Side-chain preferences of a minibinder against a Clostridium phage gp6-like head-tail connector protein

The site on the phage gp6-like head-tail connector protein from Clostridium combines aliphatic side chains, acidic groups and a largely polar loop. A binder must cover the nonpolar surface while compensating any polar group that it strips of water. Here a 92-residue minibinder is mutated stepwise, and each variant is compared with the baseline, the best design up to that point. All structures and outcomes are model predictions, not experimental results.

Target sequence: MDLEQVKKFLRVDFSEDDTYITLLIDVAKEYIVDAVGKYDETSARYKLLLFNIVSTLYENRQYTIDRSNEKVAYTLKSIILQLQL

Starting binder sequence: SDFAFPQILLYMLKRPKKAGERLKELVEDGKGEEVVNLIRQVADTFEEYGLDKELVNDLREIADEVEKNGVFDAKRFTKTMRDVREELLANQ

Predicted starting complex, target first:
């Protein structure tokens, strides 16, 4: 349900990113629950918020990890900081 | 195909049980090849960072089992990612 609706919102009509989009939906729901305490599956406002968060994350689709030691270290240090919050 | 990878990696580390169960569902829904590619990318990233080689191997074995048998070991994934998180936090 959410995958097809999100794909329509993103204007994605191919399947290569389905796994990534599914996981980004999970990420977005975690953001919403962290910020406001719940995610209401029946609320149009929550669904619109979900679509916009996933769109923002998906638009950064060119942000990939560079396998150089410096870029990997920077990425993991940023993740470590976020885990400590 | 590698878009948003750091955000997915953060999710896997922050909620390893939830991420593991979703990955298991994706494999059961016929997305095993994509899950294998993602788990191998995670393993490669941790290897380049210099994490414990046994944890890197655990992730590769999880991916190998999906590729060979179509089975994602979510419990092993969860424990492995918790151990990775502990190593990452201990080194700071």
């Amino acid at each position: 349900m959410d995958l097809e609706q999100v794909k329509k919102f993103l204007r994605v009509d191919f399947s290569e990113d389905d796994t990534y989009i599914t996981l980004l939906i999970d990420v977005a729901k975690e953001y919403i629950v962290d910020a406001v305490g719940k995610y209401d599956e029946t609320s149009a406002r929550y669904k619109l918020l979900l679509f916009n968060i996933v769109s923002t994350l998906y638009e950064n689709r060119q942000y990939t990890i560079d396998r150089s030691n410096e870029k990997v270290a920077y990425t993991l240090k940023s993740i470590i900081l976020q885990l400590q919050l | 195909s590698d878009f948003a990878f750091p955000q997915i990696l953060l999710y896997m580390l922050k909620r390893p049980k939830k991420a593991g169960e979703r990955l298991k569902e994706l494999v059961e829904d016929g997305k095993g090849e994509e899950v294998v590619n993602l788990i191998r990318q995670v393993a490669d990233t941790f290897e380049e960072y210099g994490l414990d080689k046994e944890l890197v191997n655990d992730l590769r074995e999880i991916a190998d089992e999906v590729e060979k048998n179509g089975v994602f070991d979510a419990k092993r994934f969860t424990k492995t990612m918790r151990d990775v998180r502990e190593e990452l936090l201990a080194n700071q």

Pro6→Gly/Tyr49→Trp in the binder produces looser predicted binding than the starting baseline. Glycine gives up proline's packing against target Tyr63 and Thr75 and may make the first helix more flexible. Tryptophan keeps target Leu76 but trades Val72 and Ala73 for Ile79.

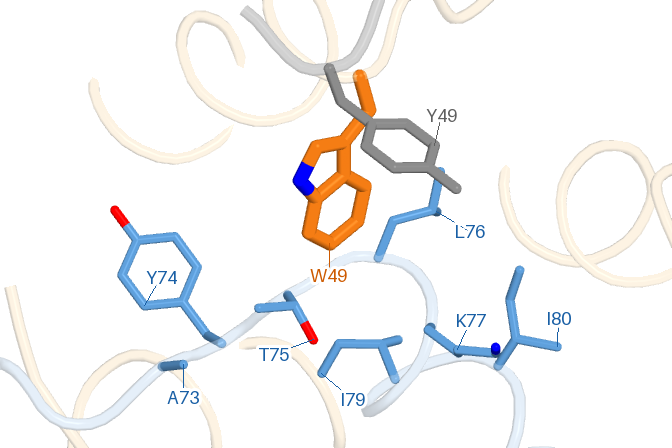
Tyr49→Trp near target Ala73, Leu76 and Ile79, with the old side chain gray, the new one orange and target residues blue. These views use one predicted model apiece and draw its polar contacts as dashes; the text counts only contacts that most of the models share.

Modelling Ser1→Leu/Gln92→Trp suggests poorer binding. Both termini gain contacts, leucine with target Tyr31 and Leu57 and tryptophan with target Lys77. Binder Phe46 and Tyr49, however, lose target Leu76 and Val72 respectively, which may outweigh those gains.

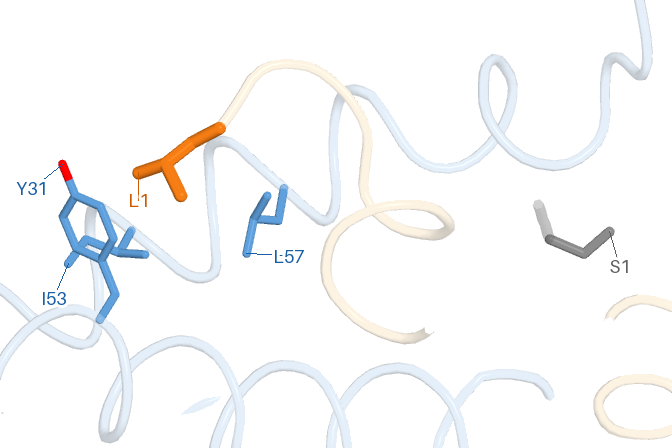
Ser1→Leu near target Tyr31 and Leu57, with the old binder overlaid on the new pose.

Gln41→Asn/Glu48→Asp is predicted to outperform the baseline and is carried forward. Where glutamine only grazed the target, Asn41 hydrogen-bonds to the backbone of target Tyr63 and rests against Thr64. Asp48 keeps target Val72 and adds a salt bridge to Arg67. The shorter side chains may align their polar groups better with this loop.

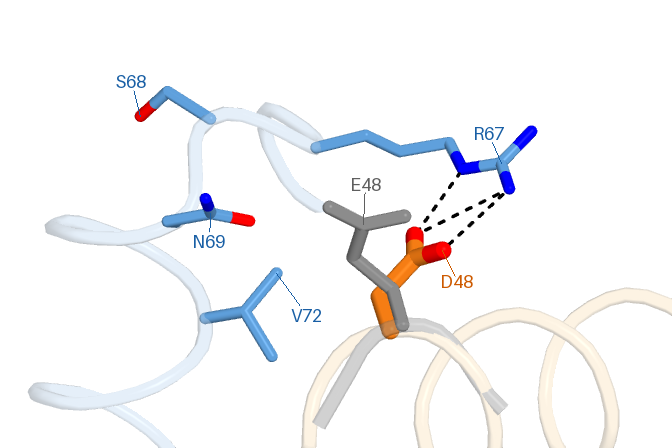
Glu48→Asp beside target Arg67 and Val72.

With Lys14→Tyr/Leu26→Tyr/Val35→Ser, binding is expected to be severely compromised. No reliable pose emerges, so the new contacts are unknown. Plausible costs are the salt bridge from Lys14 to target Asp34 and the added bulk where Leu26 meets target Thr19, Thr22 and Leu23.

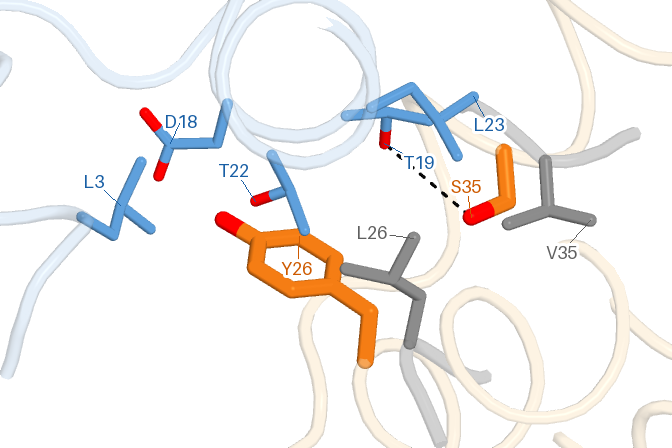
Leu26→Tyr/Val35→Ser with target Thr19, Thr22 and Leu23.

Arg15→Gly/Leu88→Val gives much looser computed binding than the baseline. Glycine removes the salt bridge to target Glu30, and valine, shorter than leucine, retains target Ile80 but loses Leu76. Either loss could matter.

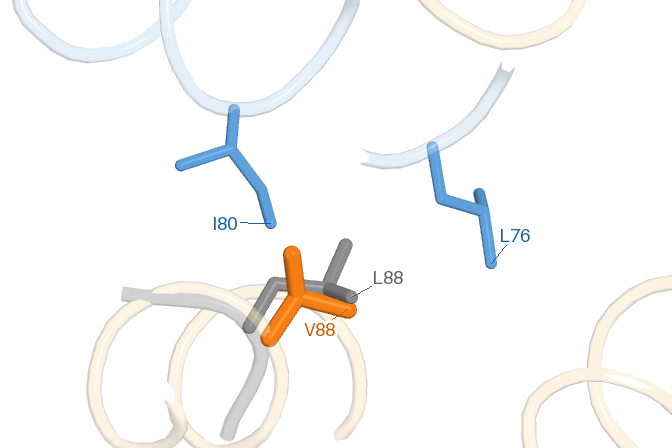
Leu88→Val beside target Leu76 and Ile80.

The prediction for Leu26→Lys/Leu89→Phe points to poorer binding. Lysine keeps target Thr19 and Thr22 but leaves Leu23, while phenylalanine adds target Ile80 and Leu83 to the existing Gln84 contact. The cost may lie at the target loop, where binder Phe5 and Asn41 both lose Thr64.

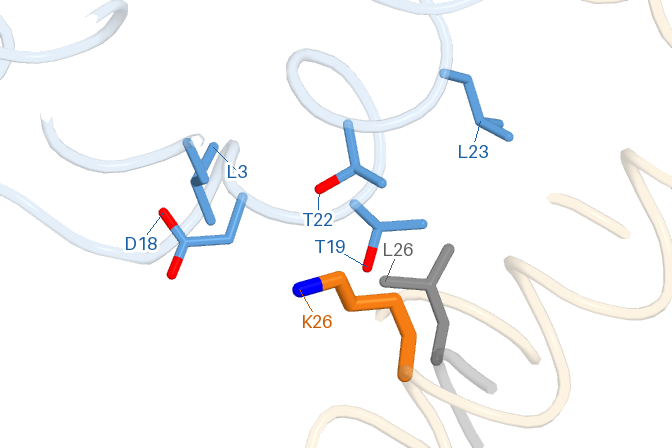
Leu26→Lys near target Thr19, Thr22 and Leu23.

Leu10→Asn/Leu26→Ala/Asp44→Glu underperforms the baseline in the model. Asn10 keeps target Ile79 but loses Gln82 and Leu83, Ala26 only brushes target Thr19, and Glu44 disengages from target Arg67. Reduced nonpolar burial is a likely contributor.

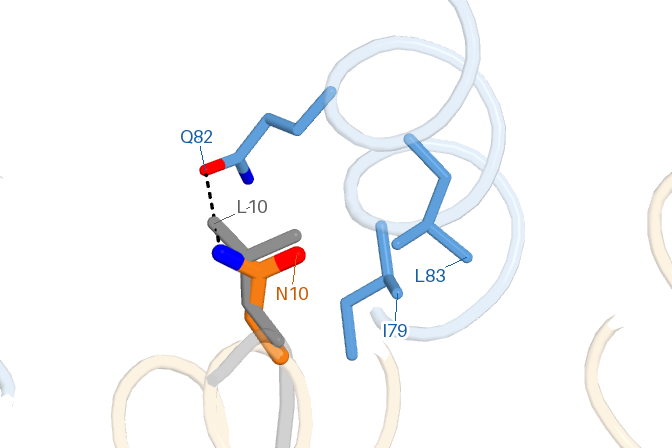
Leu10→Asn near target Ile79, Gln82 and Leu83.

If Phe3→Asn/Ala4→Gln/Leu88→Trp were introduced, binding would be expected to suffer greatly. Asn3 largely withdraws from target Asn60, and Gln4 lacks alanine's backbone hydrogen bond to that residue. Trp88 adds target Ile79 and Leu83, yet binder Asn41 loses its bond to target Tyr63. Extra hydrophobic contact apparently cannot offset a weakened hold on the loop.

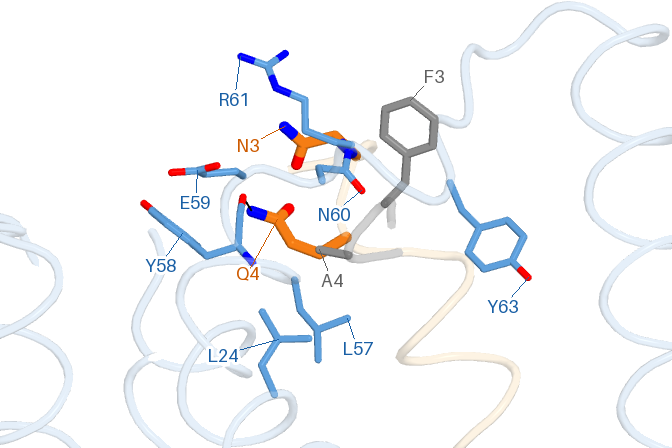
Phe3→Asn/Ala4→Gln near target Leu24, Asn60 and Arg61.

Leu13→Ile/Glu34→Asn produces roughly equivalent predicted binding, and the baseline stays unchanged. Isoleucine still meets target Leu83 and asparagine still meets target Thr19, so each appears to fill its predecessor's role.

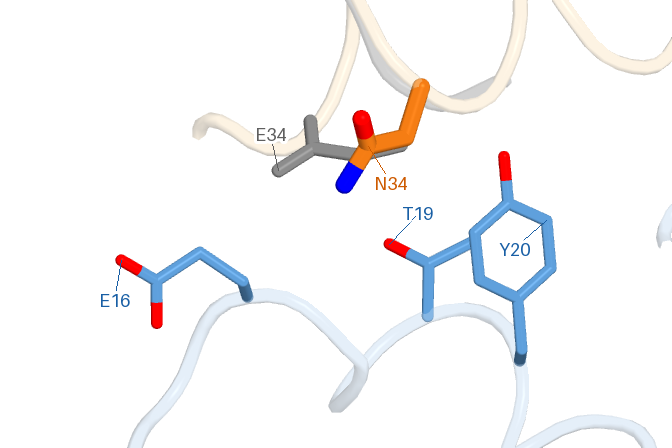
Glu34→Asn near target Glu16, Thr19 and Tyr20.

Modelling Phe3→Tyr/Leu88→Tyr suggests far poorer binding. Tyr3 only skims target Asn60, Tyr88 keeps target Ile80 without Leu76, and binder Asn41 again releases the loop. A bulky phenol may fit badly where leucine lay against aliphatic side chains.

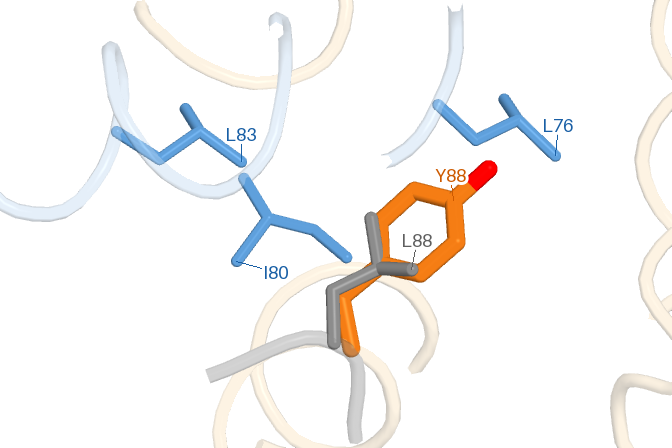
Leu88→Tyr near target Leu76, Ile80 and Leu83.

Glu34→Lys/Leu88→Gln is predicted to fall below the baseline. Lys34 gains a salt bridge to target Glu16, but polar Gln88 loses target Leu76, and binder Phe3 and Ala4 shed their packing near the loop. The new charge pair seems insufficient compensation.

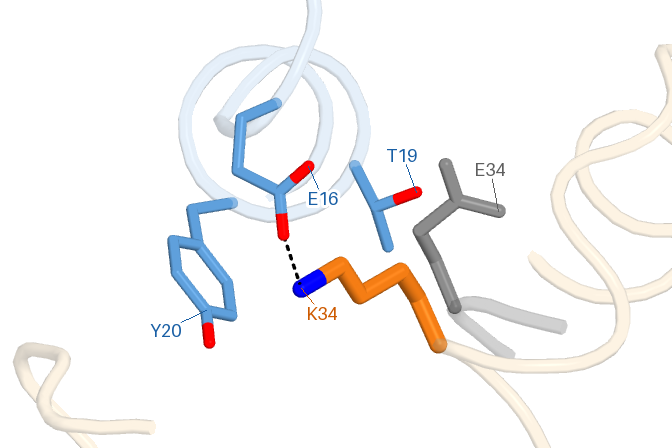
Glu34→Lys beside target Glu16 and Thr19.

With Gln7→Leu/Leu13→Phe/Leu88→Ile, binding is expected to weaken sharply. Leu7 preserves contact with target Leu57 and Phe13 adds target Ile79, whereas Ile88 loses target Leu76 and binder Phe5 slips off target Tyr63 and Thr64. Shape may count alongside hydrophobicity at position 88, although this variant does not isolate it.

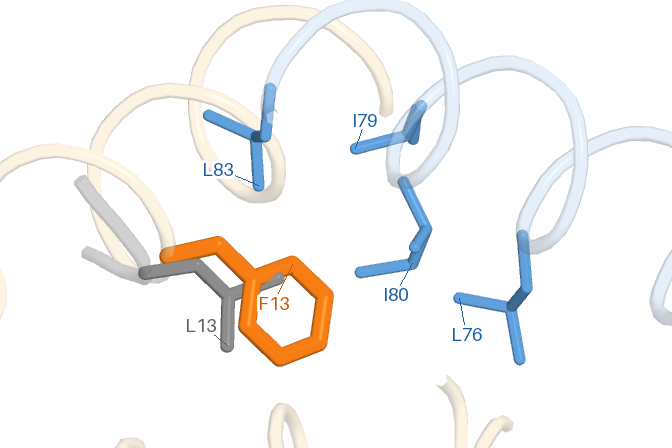
Leu13→Phe near target Ile79 and Leu83.

Leu9→Gly/Leu13→Gln/Glu34→Asn yields much looser computed binding. The pose changes, the leucine contacts with target Ile79 and Leu83 vanish, and Asn34 leaves target Thr19. Because Glu34→Asn was tolerated earlier, removal of the leucines is the likelier cause.

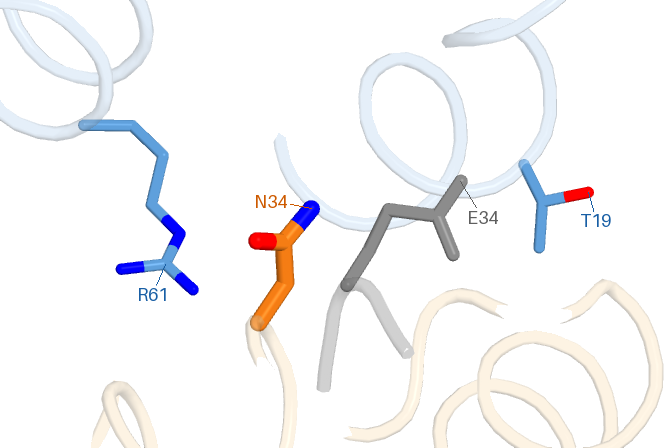
Glu34→Asn with target Thr19 and Arg61.

The prediction for Phe3→Leu/Leu13→Phe/Arg22→His indicates far poorer binding. Leu3 makes only glancing contact with target Asn60, while Phe13 again reaches target Ile79. Histidine, shorter than arginine and mostly neutral, loses target Thr22 and replaces the salt bridge to Asp26 with a hydrogen bond, probably a weaker match for this acidic surface.

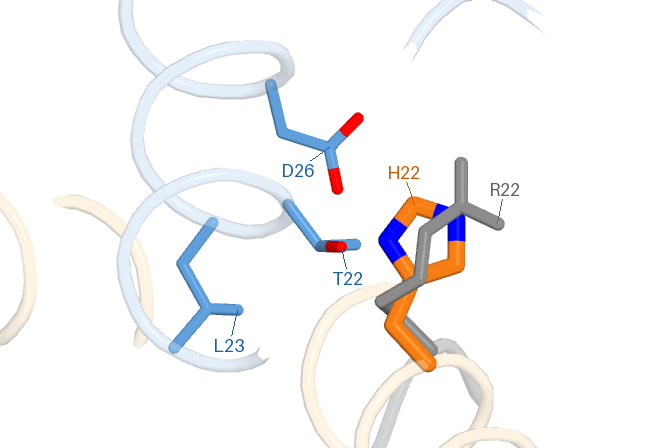
Arg22→His near target Thr22 and Asp26.

Asp2→Asn/Lys31→Phe trails the baseline by a wide margin in the model. Position 2 is peripheral before and after. Phenylalanine forfeits lysine's salt bridge to target Asp18 and scarcely reaches Thr19, making it the more plausible source of the loss.

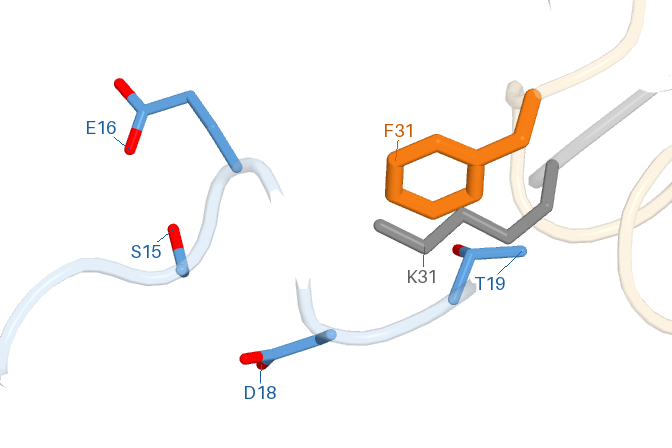
Lys31→Phe near target Asp18 and Thr19.

If Phe3→Tyr/Ala4→Ser were introduced, binding would be expected to improve, and this variant becomes the baseline. Tyr3 stays against target Asn60. Ser4 keeps the backbone bond to that residue and adds hydrogen bonds to target Tyr20 and the Gln62 backbone. A small hydroxyl seems suited to this polar niche, though the two mutations are not tested separately.

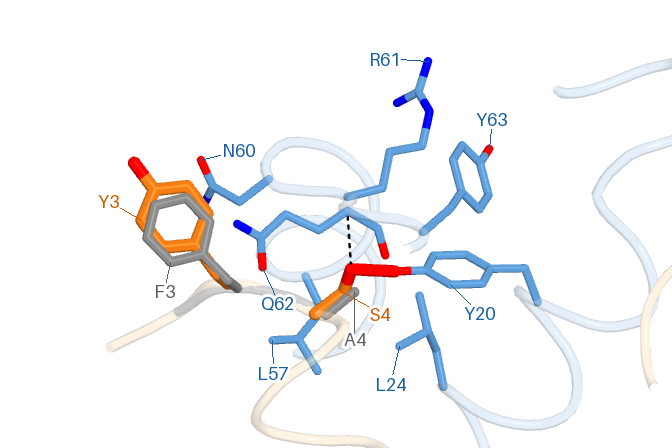
Phe3→Tyr/Ala4→Ser near target Tyr20, Asn60 and Gln62.

Phe5→Leu/Tyr11→Lys produces looser predicted binding than the new baseline. Leu5 loses target Tyr63, while Lys11 retains tyrosine's neighbours and forms salt bridges to target Asp26 and Glu30. Binder Leu10 also leaves target Ile79. Aromatic packing may be worth more here than additional ion pairs.

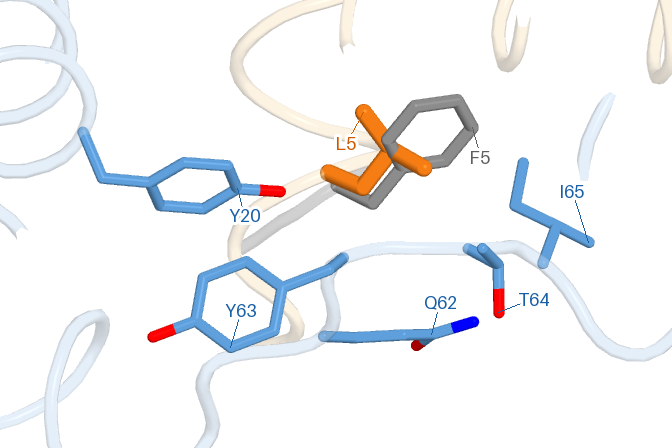
Phe5→Leu beside target Gln62, Tyr63, Thr64 and Ile65.

Modelling Leu26→Lys/Glu34→Gln/Glu65→Asp suggests better binding, and all three mutations are carried forward. Whereas glutamate simply lay against target Thr19, Gln34 hydrogen-bonds to its side chain and to the backbone of target Ser15, Glu16 and Thr19. Lys26 again gives up target Leu23, and Asp65 has no stable target contact. Since Leu26→Lys also occurs in a poorer variant, the likeliest contributor is the glutamine amide, which can donate hydrogen bonds and removes a negative charge beside an acidic loop.

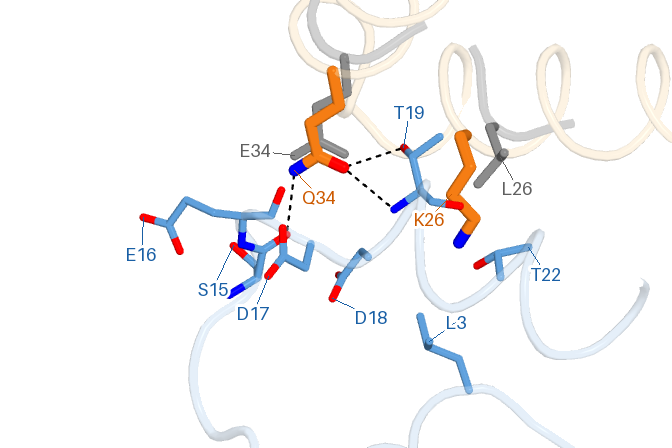
Leu26→Lys/Glu34→Gln near target Ser15, Glu16, Thr19 and Thr22.

Asp48→Asn/Leu89→Thr is predicted to roughly match the baseline and is not retained. Asn48 keeps target Val72 but loses the Arg67 salt bridge, while Thr89 settles against target Leu83, which leucine only grazed. Either that salt bridge contributes little or the two changes offset each other.

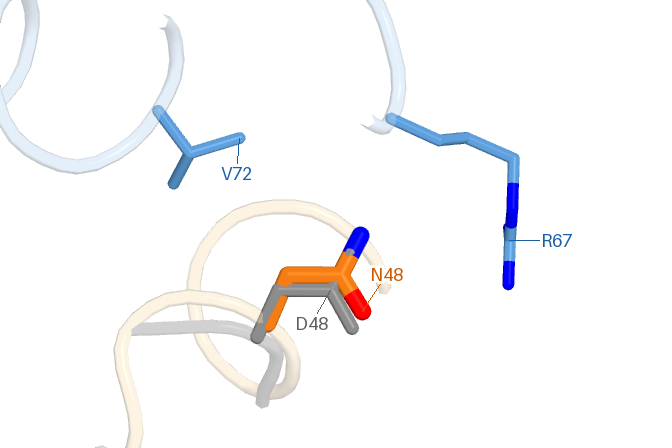
Asp48→Asn beside target Arg67 and Val72.

The best design overall carries Phe3→Tyr/Ala4→Ser/Leu26→Lys/Glu34→Gln/Gln41→Asn/Glu48→Asp/Glu65→Asp. It is predicted to bind far better than the starting design, and its interface is modelled with confidence.

Final binder sequence: SDYSFPQILLYMLKRPKKAGERLKEKVEDGKGEQVVNLIRNVADTFEDYGLDKELVNDLREIADDVEKNGVFDAKRFTKTMRDVREELLANQ

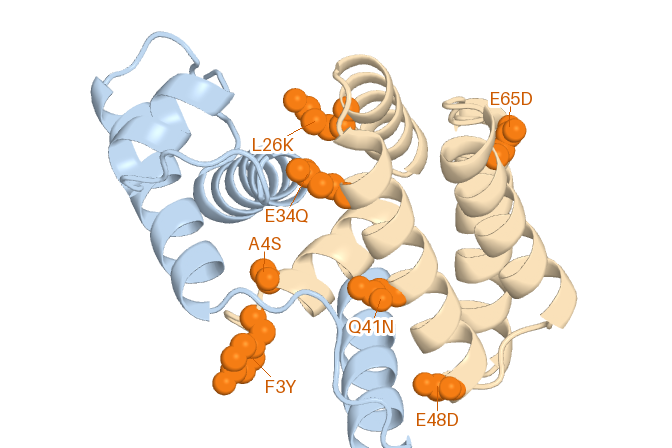
The final complex, with the target pale blue, the binder pale orange and side chains that differ from the start as orange spheres.

The predictions favor a binder that covers the target's aliphatic helix with well-fitted hydrophobic side chains. Binder leucines 9, 10 and 13 cover target Ile79 and Leu83, with isoleucine tolerated at 13, while binder Phe46, Tyr49 and Leu88 gather around target Leu76. Every replacement of Leu88 fares worse, although each comes with other mutations. Along the target's acidic face, the favored design keeps binder Tyr11 and a set of basic residues: Lys14 and Arg15 near target Glu30 and Asp34, Arg22 at target Asp26, and Lys31 at target Asp18.

At the target's loops, the predictions favor neutral polar side chains of the length needed to reach the backbone: binder Ser4 for target Gln62, Asn41 for target Tyr63, and Gln34 for target Ser15 and Glu16, supported by aromatic rings at binder positions 3 and 5. They disfavor glycine or polar replacements for the first helix's hydrophobic residues, removal of the basic side chains, and added bulk or charge that gains a local contact while dislodging established ones.